# Antibody variants against the GA-binding protein alpha chain PNT domain

Our target is the PNT domain of human GA-binding protein alpha chain: AALEGYRKEQERLGIPYDPIQWSTDQVLHWVVWVMKEFSMTDIDLTTLNISGRELCSLNQEDFFQRVPRGEILWSHLELLRKYV

Our starting antibody Fv, numbered sequentially along each chain: VH: QVQLVESGGGVVRPGRSLRLSCAASGFTFSSYSMNWVRQAPGKGLEWVAYIRYNGSKKYYRDSVKGRFTISRDDSKNTLYLQMNSLRTEDTAVYYCARDFNLSDDDSPQYDVMDVWGLGTTVTVSS VL: DIVMTQSPLSLSVTPGEPASISCRSSQSIVDSYDFGRLDWYLQKPGHSPQLLIYLDFIRFSGVPDRFSGSGSGTEYTLKISRVEAEDVGVYYCMQSLQYPPTFGQGTKLEIK

Structure prediction before any mutation:
């Protein structure tokens, strides 16, 4: 469901399936897409102005320090990485 | 903390020049694109000019092209606006604003002004 | 240039009551990612502007949750669920889809 929804966006926009390959703009697209899909309004995008490589280097603890309300984002990232 | 302070405003006659400065502190100035935005007395906001964090791109509103020049000196953490051939319609409070730029590309996407200066007043009158 | 038209231009609200401000663009301001490139700023009396909401619906850090944005295409709305005295000032929408970025004319919010 959530995985399939973003896969369609990746196909439409040419965004790599593997998040480690994402540019900063592609990381931003993913964050905003999840925010729209899950009605999230309080994620500070300035904390995620990073590449996919940098994003994927964060462990769970580091991620939540950066993005305190990022549970849905973290879970979705794990799904995307699991099924690359 | 994060702060932008403009200076260099004043009262001048039409056809004269002024140079505005915007002193930045509390953040890594060289990492941020910058804007000038103005507000005429009793009026709304009007974007004036933009300069990319590395200086590679500059954009201007049409009414100031050829007359105004935006520039930056990263060694001094300072943004500038050189205003030549001033007109009465340039009368305004001028704000500098830090650009919340999320892209390394030349894309204007996410051009969001998250930090604003205090403003400096330019009056152009006969 | 993309023209941004706000309504109302002025509104007077009893504290605790909701307020709604509309912003209409002369053409779509949705980018290729399907994001609305619309921001909201507040200028309190005697102060410089401050960012409230960007990308249509995302609250800037520190902005109270009583502020929300929504919209699509050419129509965007800022809502304040319960107006407080500190909310007085002039609200501006701004499009950032293409240069030059352009502001609406402003909406002055006052307390009754």
């Amino acid at each position: 469901a959530a995985l399939e929804g973003y896969r369609k966006e990746q196909e439409r926009l040419g965004i790599p399936y593997d998040p480690i390959q994402w540019s900063t703009d592609q990381v931003l697209h993913w964050v905003v897409w999840v925010m729209k899909e899950f009605s999230m309004t309080d994620i500070d995008l300035t904390t995620l102005n990073i590449s996919g490589r940098e994003l994927c280097s964060l462990n769970q603890e580091d991620f939540f320090q950066r993005v305190p309300r990022g549970e849905i984002l973290w879970s979705h990232l794990e799904l995307l990485r699991k099924y690359v | 903390q994060v702060q932008l302070v403009e200076s260099g405003g004043g009262v001048v006659r039409p056809g004269r020049s002024l140079r505005l400065s915007c002193a930045a502190s509390g953040f890594t100035f060289s990492s941020y694109s910058m804007n000038w935005v103005r507000q005429a007395p009793g009026k709304g906001l009007e974007w004036v000019a933009y300069i990319r964090y590395n200086g590679s791109k500059k954009y201007y509103r049409d009414s100031v092209k050829g007359r105004f020049t935006i520039s930056r000196d990263d060694s001094k953490n300072t943004l500038y606006l050189q205003m030549n051939s001033l007109r009465t319609e340039d009368t305004a409070v001028y704000y500098c604003a830090r650009d919340f730029n999320l892209s390394d590309d030349d894309s204007p996407q996410y051009d969001v002004m998250d930090v604003w200066g205090l403003g400096t007043t330019v009056t152009v009158s006969s | 240039d993309i023209v941004m038209t706000q309504s109302p231009l002025s509104l007077s609200v009893t504290p605790g009551e909701p307020a709604s401000i509309s912003c209409r663009s002369s053409q779509s301001i949705v980018d290729s990612y399907d994001f609305g490139r619309l921001d909201w700023y507040l200028q309190k009396p005697g102060h410089s502007p401050q960012l409230l909401i960007y990308l249509d619906f995302i609250r800037f850090s520190g902005v109270p949750d009583r502020f929300s944005g929504s919209g699509s295409g050419t129509e965007y709305t800022l809502k304040i669920s319960r107006v407080e005295a500190e909310d007085v000032g002039v609200y501006y929408c701004m499009q950032s889809l293409q240069y030059p970025p352009t502001f609406g004319q402003g909406t002055k919010l006052e307390i009754k």

Every structure and binding effect here is inferred by computation rather than observed.

## Heavy S31->D with light S32->D, Y33->R and F35->L

These four replacements, applied to the start, yield a far looser predicted binder. Light S32 loses its backbone hydrogen bond to target R12. Removing the light 33 and 35 rings costs their packing against target L13 and H29 respectively, while heavy 31 makes no stable contact. We cannot apportion the blame, and the start remains the incumbent, our best so far.

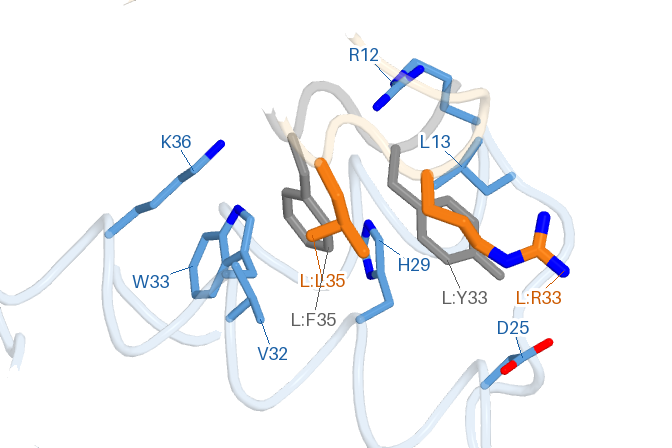
Light Y33->R and F35->L near target R12, L13, H29 and V32, with old side chains gray, new ones orange and target residues blue. Here and below, any dashes link polar atoms that lie close in one sampled model; only those that persist from model to model count as bonds in the text.

## Heavy D104->N

Versus the incumbent, the heavy D104->N design is predicted to be about as good a binder. Neither side chain at this CDR-H3 position engages the target steadily, which may be why removing the charge matters little. We keep aspartate.

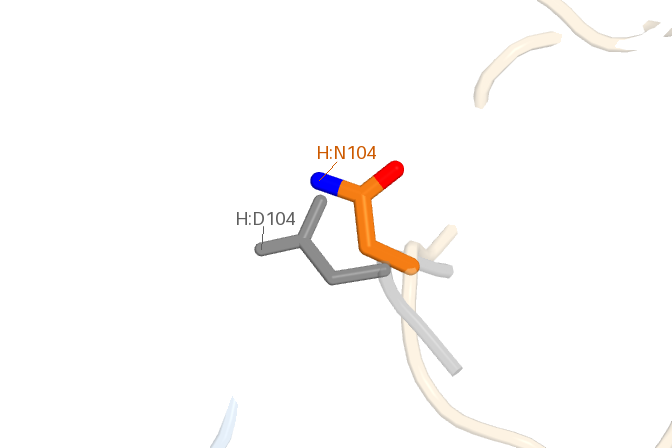
Heavy D104->N, with no target residue close enough to draw.

## Light I58->V

In CDR-L2, light I58->V strengthens predicted binding. Valine is one carbon smaller, yet still rests against target M35 and L45. Elsewhere, heavy D104 gains a backbone hydrogen bond to target T24, and light F35 reaches target L28. Perhaps the smaller side chain lets the antibody settle better. This becomes the incumbent.

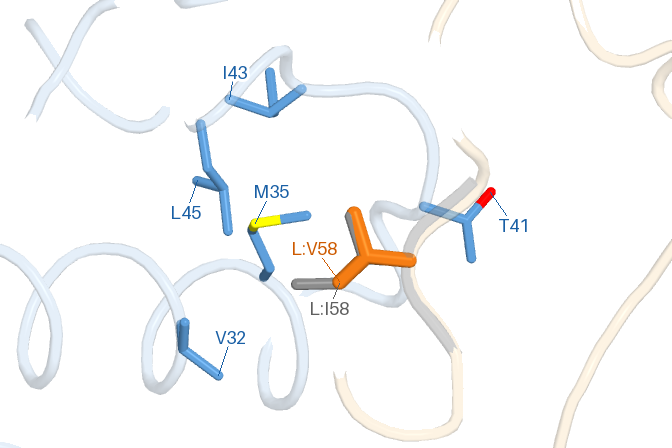
Light I58->V beside target M35 and L45.

## Light F35->M

Judged against the incumbent, the light F35->M design's modelled hold is probably looser. In CDR-L1, phenylalanine lies against target L28, H29 and V32, and methionine loses H29. A flexible chain may cover this helix less well than a flat ring. We keep phenylalanine.

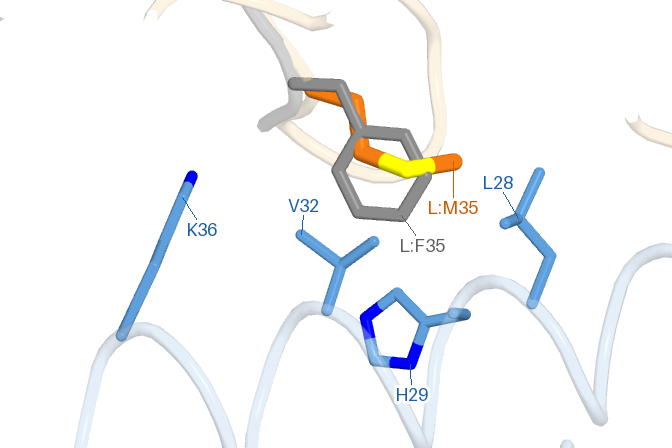
Light F35->M beside target L28, H29 and V32.

## Light D34->K

Light D34->K leaves the predicted hold far looser than the incumbent's. Aspartate, although near target E9, makes a salt bridge to target R12 and a backbone hydrogen bond to target K36. With lysine the antibody docks differently, and this residue only grazes target T41. The charge reversal plausibly turns attraction to R12 into repulsion.

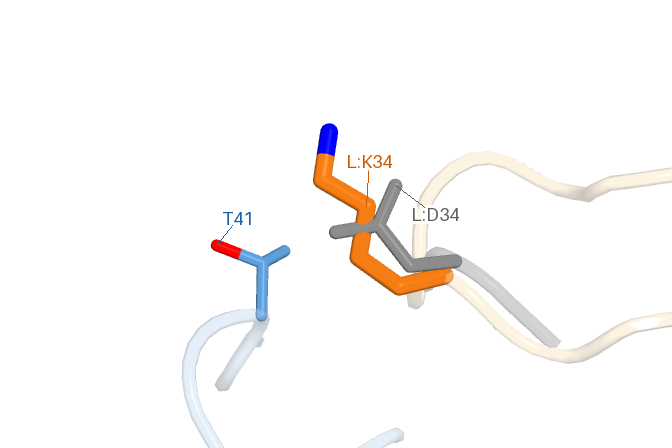
Light D34->K near target T41, with the old binder laid onto the new pose.

## Heavy S107->N with light Y33->K, D34->W and V58->Y

This set is a large loss for predicted binding. No reliable arrangement of the complex emerges, so we have no new contacts to read. We remove a ring lying against target L13, D25 and H29, the acid paired with target R12, and the small side chain at target M35 and L45. Any could matter.

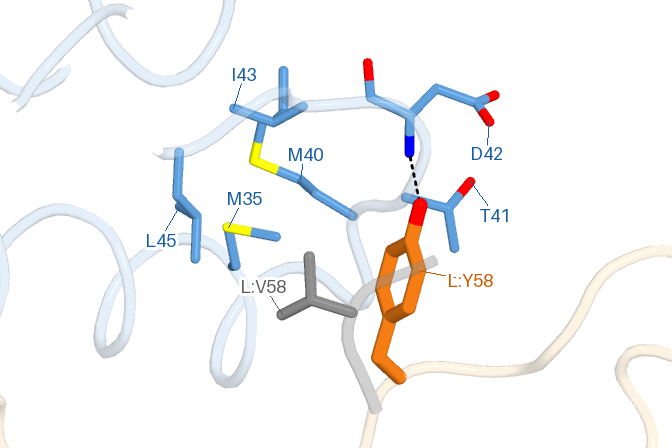
Light V58->Y near target M35, I43 and L45.

## Light F35->I

Light F35->I, applied to the incumbent, yields a looser binder in the prediction. Like methionine, isoleucine keeps target L28 and V32 but gives up H29. Nearby, light Y33 trades target L13 for I15 and Q26. In this setting, the ring's reach again seems useful.

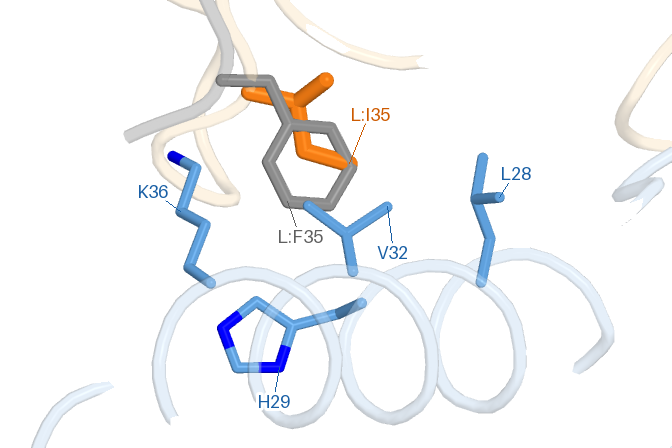
Light F35->I beside target L28, H29 and V32.

## Heavy D106->G with light F35->I, G36->D and V58->N

Versus the incumbent, this design is expected to be much the weaker binder. Its placement on the target is uncertain. Heavy D106 and light G36 have no stable contacts to lose, while asparagine at light 58 may be too polar for target M35 and L45. This design cannot isolate that effect.

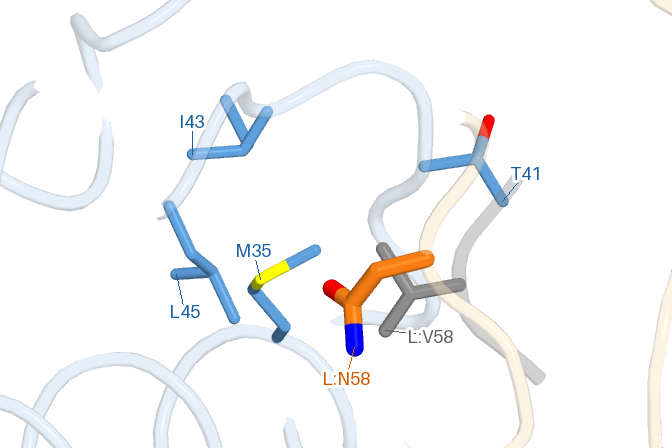
Light V58->N near target M35 and L45.

## Heavy Y110->M

In CDR-H3, heavy Y110->M greatly weakens predicted binding. Tyrosine sits against target L28, which methionine only brushes. Along the loop, heavy S103 loses its hydrogen bond to target D25, and heavy D104 comes close to that acid's like charge. The ring may both cover the leucine and position the loop.

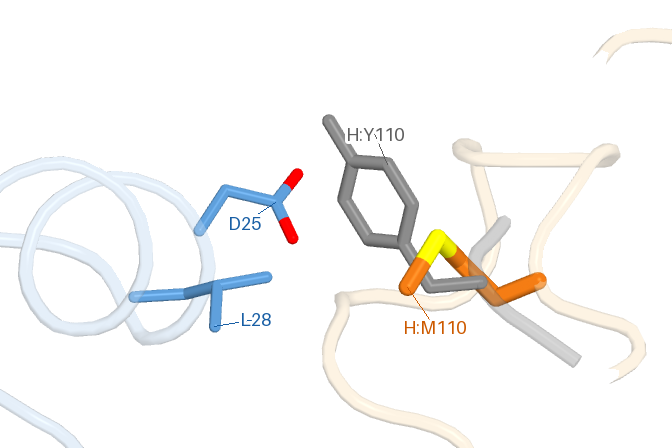
Heavy Y110->M beside target D25 and L28.

## Heavy D104->P

Judged against the incumbent, the heavy D104->P design's computed grip is probably looser. Aspartate now touches target T24 and makes a backbone hydrogen bond to it, whereas proline only skims target N49. Proline restricts the backbone and lacks an amide hydrogen, and either might disturb this loop.

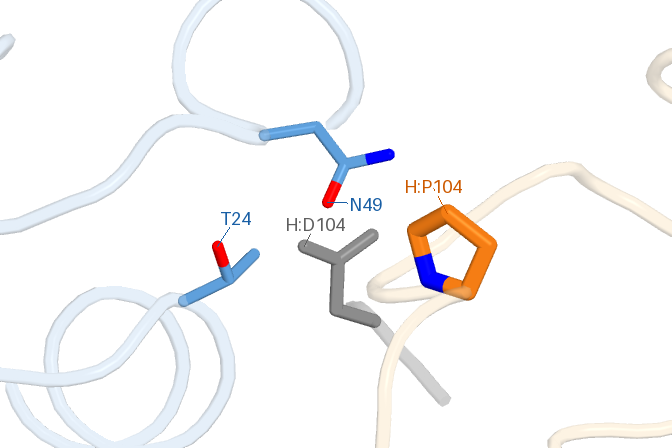
Heavy D104->P near target T24 and N49.

## Heavy F100->A, D104->N and D106->G with light F35->I

These replacements leave the predicted hold tighter than the incumbent's. Packing actually shrinks: heavy A100 hardly reaches target T46, where phenylalanine rested, and light I35 keeps only target V32. But heavy N104 and N101 gain hydrogen bonds to target N49, and heavy D105 bonds to the backbone of target T24 and D25. Heavy G106, without stable contacts itself, may let the loop adjust.

Recall that heavy D104->N alone is about neutral and light F35->I alone is harmful. So we credit the combination, and carry all four forward.

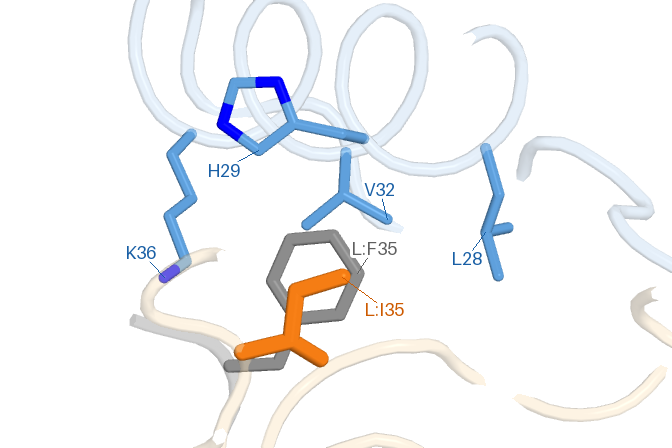
Light F35->I near target L28, H29, V32 and K36.

## Light G36->D

Light G36->D is a slight gain for predicted binding. Glycine has no stable target contact, while aspartate forms a salt bridge with target K36. The other contacts hold, so this added charge pair is the likely reason. This is our new incumbent.

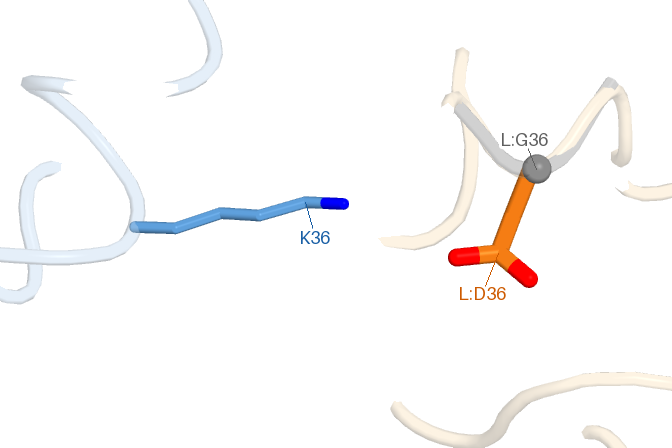
Light G36->D beside target K36.

## Light S96->T

Light S96->T yields a binder predicted to be about equivalent to the incumbent. Neither residue at this CDR-L3 position contacts the target steadily, so the extra methyl group apparently has little to do. Serine stays.

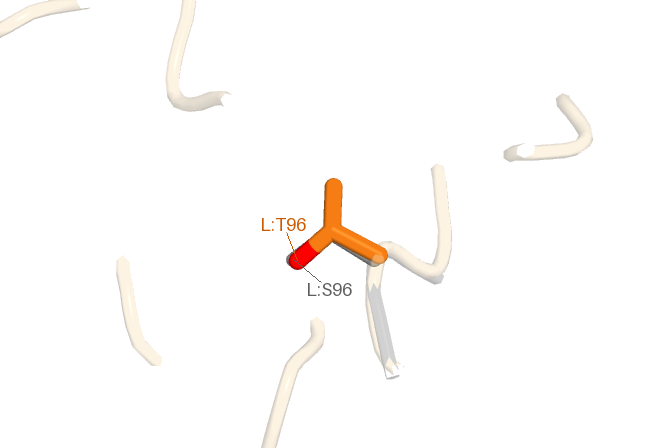
Light S96->T, with no target residue near enough to show.

## Light S32->R, D34->E, V58->T and S96->T

Versus the incumbent, this design is computed to be far weaker. Yet the replaced positions keep their contacts: light E34 still pairs with target R12, and light T58 still meets target M35 and L45. Light Y33 does shift from target L13 and D25 to Q26, but the contacts do not readily explain so large a drop.

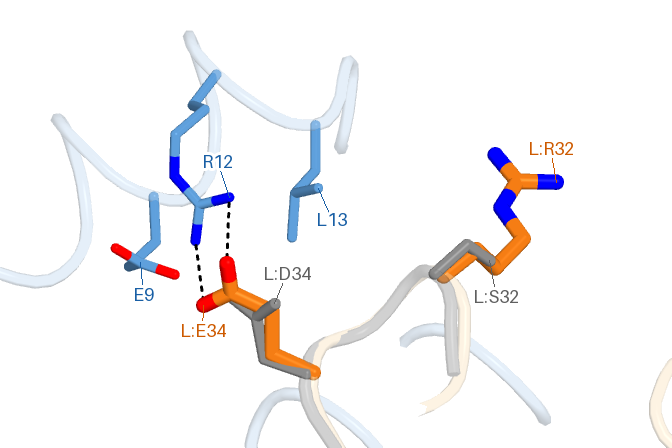
Light D34->E and S32->R near target E9, R12 and L13.

## Light V58->I

Back in CDR-L2, light V58->I sharply weakens predicted binding. Both residues touch target M35 and L45, but CDR-H3 rearranges: heavy N101 loses a hydrogen bond to target N49, and heavy S103 loses one to target T24. Valine now beats isoleucine in two backgrounds, suggesting that extra bulk here is felt across the interface.

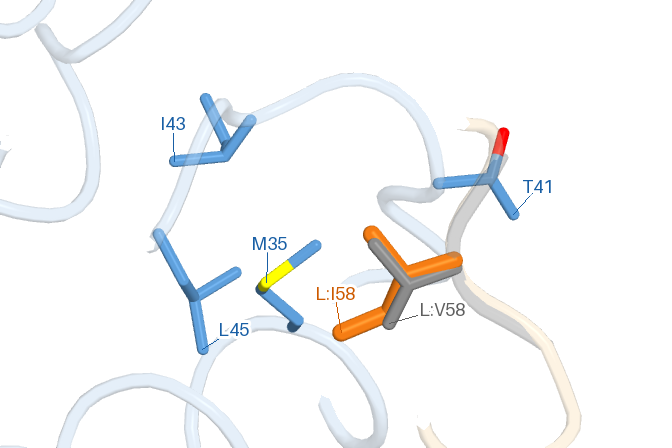
Light V58->I beside target M35 and L45.

## Heavy S103->D

Judged against the incumbent, the heavy S103->D design's predicted hold is looser. Serine hydrogen-bonds to target T24 and D25. Aspartate keeps the first bond but puts a negative charge beside D25, so we seem to exchange a hydrogen bond for repulsion.

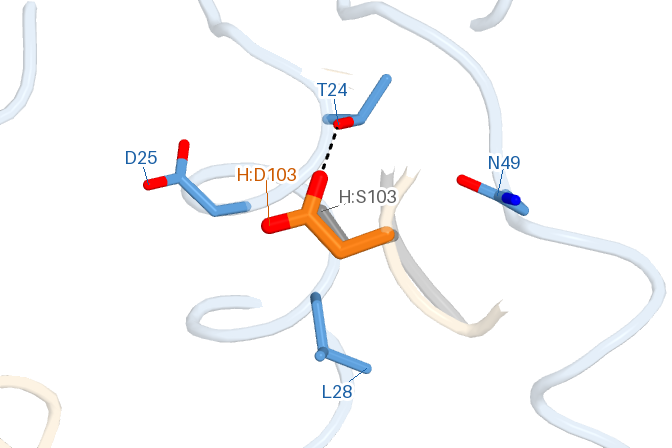
Heavy S103->D beside target T24 and D25.

## Heavy Y110->L

Heavy Y110->L leaves the modelled hold looser than the incumbent's. Leucine loses tyrosine's contact with target L28, and heavy N101 loses a hydrogen bond to target N49. Taken with methionine, this suggests that being hydrophobic is not enough: the position seems to need tyrosine's size and shape.

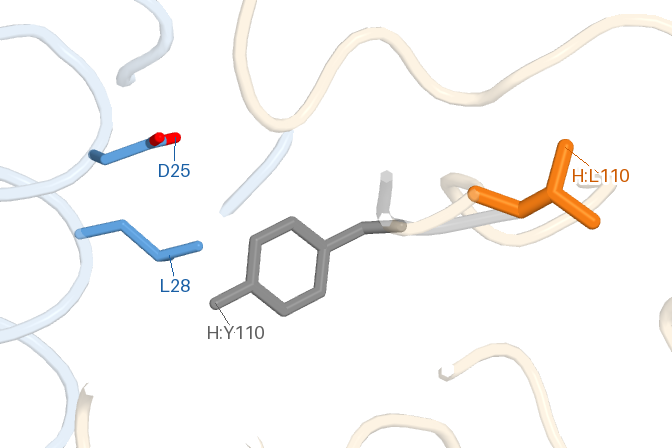
Heavy Y110->L near target D25 and L28.

## Light S32->W, D34->W, Y54->N and V58->F

Together, these replacements are a large loss for expected binding, and the complex cannot be placed with confidence. We remove the acid facing target R12, and a framework tyrosine that packs against target L45 and bonds to its backbone. Three new aromatic side chains may also crowd the interface, but we cannot separate the causes.

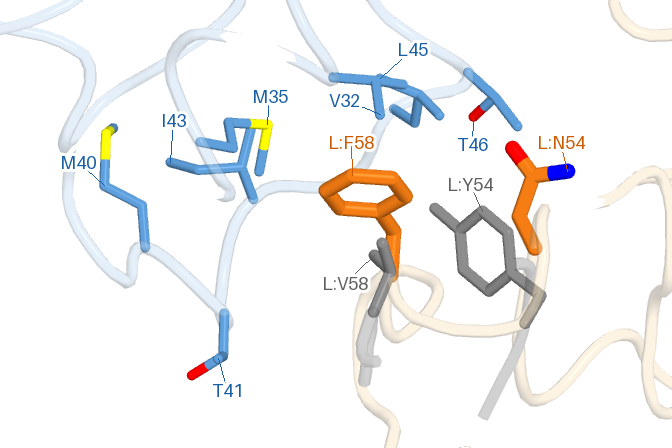
Light V58->F and Y54->N near target M35, L45 and T46.

## The best design and what this target wants

Our best design carries heavy F100->A, D104->N and D106->G with light F35->I, G36->D and I58->V. It has a confidently modelled interface and is predicted to bind far better than the start.

Its sequence: VH: QVQLVESGGGVVRPGRSLRLSCAASGFTFSSYSMNWVRQAPGKGLEWVAYIRYNGSKKYYRDSVKGRFTISRDDSKNTLYLQMNSLRTEDTAVYYCARDANLSNDGSPQYDVMDVWGLGTTVTVSS VL: DIVMTQSPLSLSVTPGEPASISCRSSQSIVDSYDIDRLDWYLQKPGHSPQLLIYLDFVRFSGVPDRFSGSGSGTEYTLKISRVEAEDVGVYYCMQSLQYPPTFGQGTKLEIK

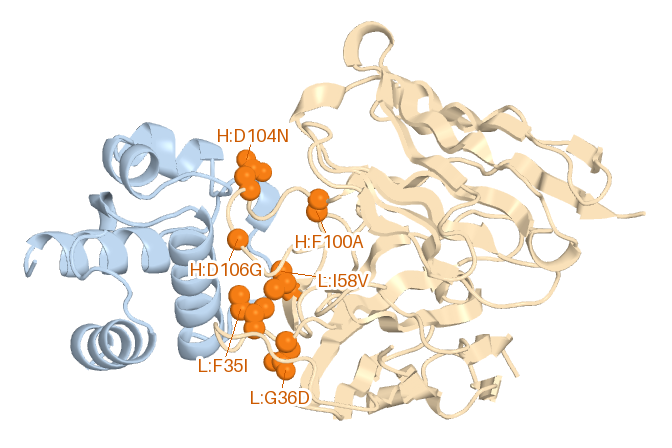
The final complex, with the target pale blue, the binder pale orange and side chains that differ from the start as orange spheres.

So what do the predictions favor? First, well-fitted packing on the target's helices: tyrosine at heavy 110 against target L28, and a small valine at light 58 against target M35 and L45. Light Y33, Y54 and F57 and heavy L102 also supply packing, though none is tested alone. At light 35, single replacements favor phenylalanine, but isoleucine is tolerated alongside the CDR-H3 changes.

Second, they favor complementary charges: aspartate at light 34 for target R12 and, more modestly, at light 36 for target K36. Light R59, never varied, pairs with target D42.

Third, they favor hydrogen bonding from heavy N101, S103, N104 and D105 to the patch formed by target T24, D25 and N49.

They argue against lysine at light 34, an acid at heavy 103, aliphatic substitutes at heavy 110, extra bulk at light 58 and, probably, proline at heavy 104.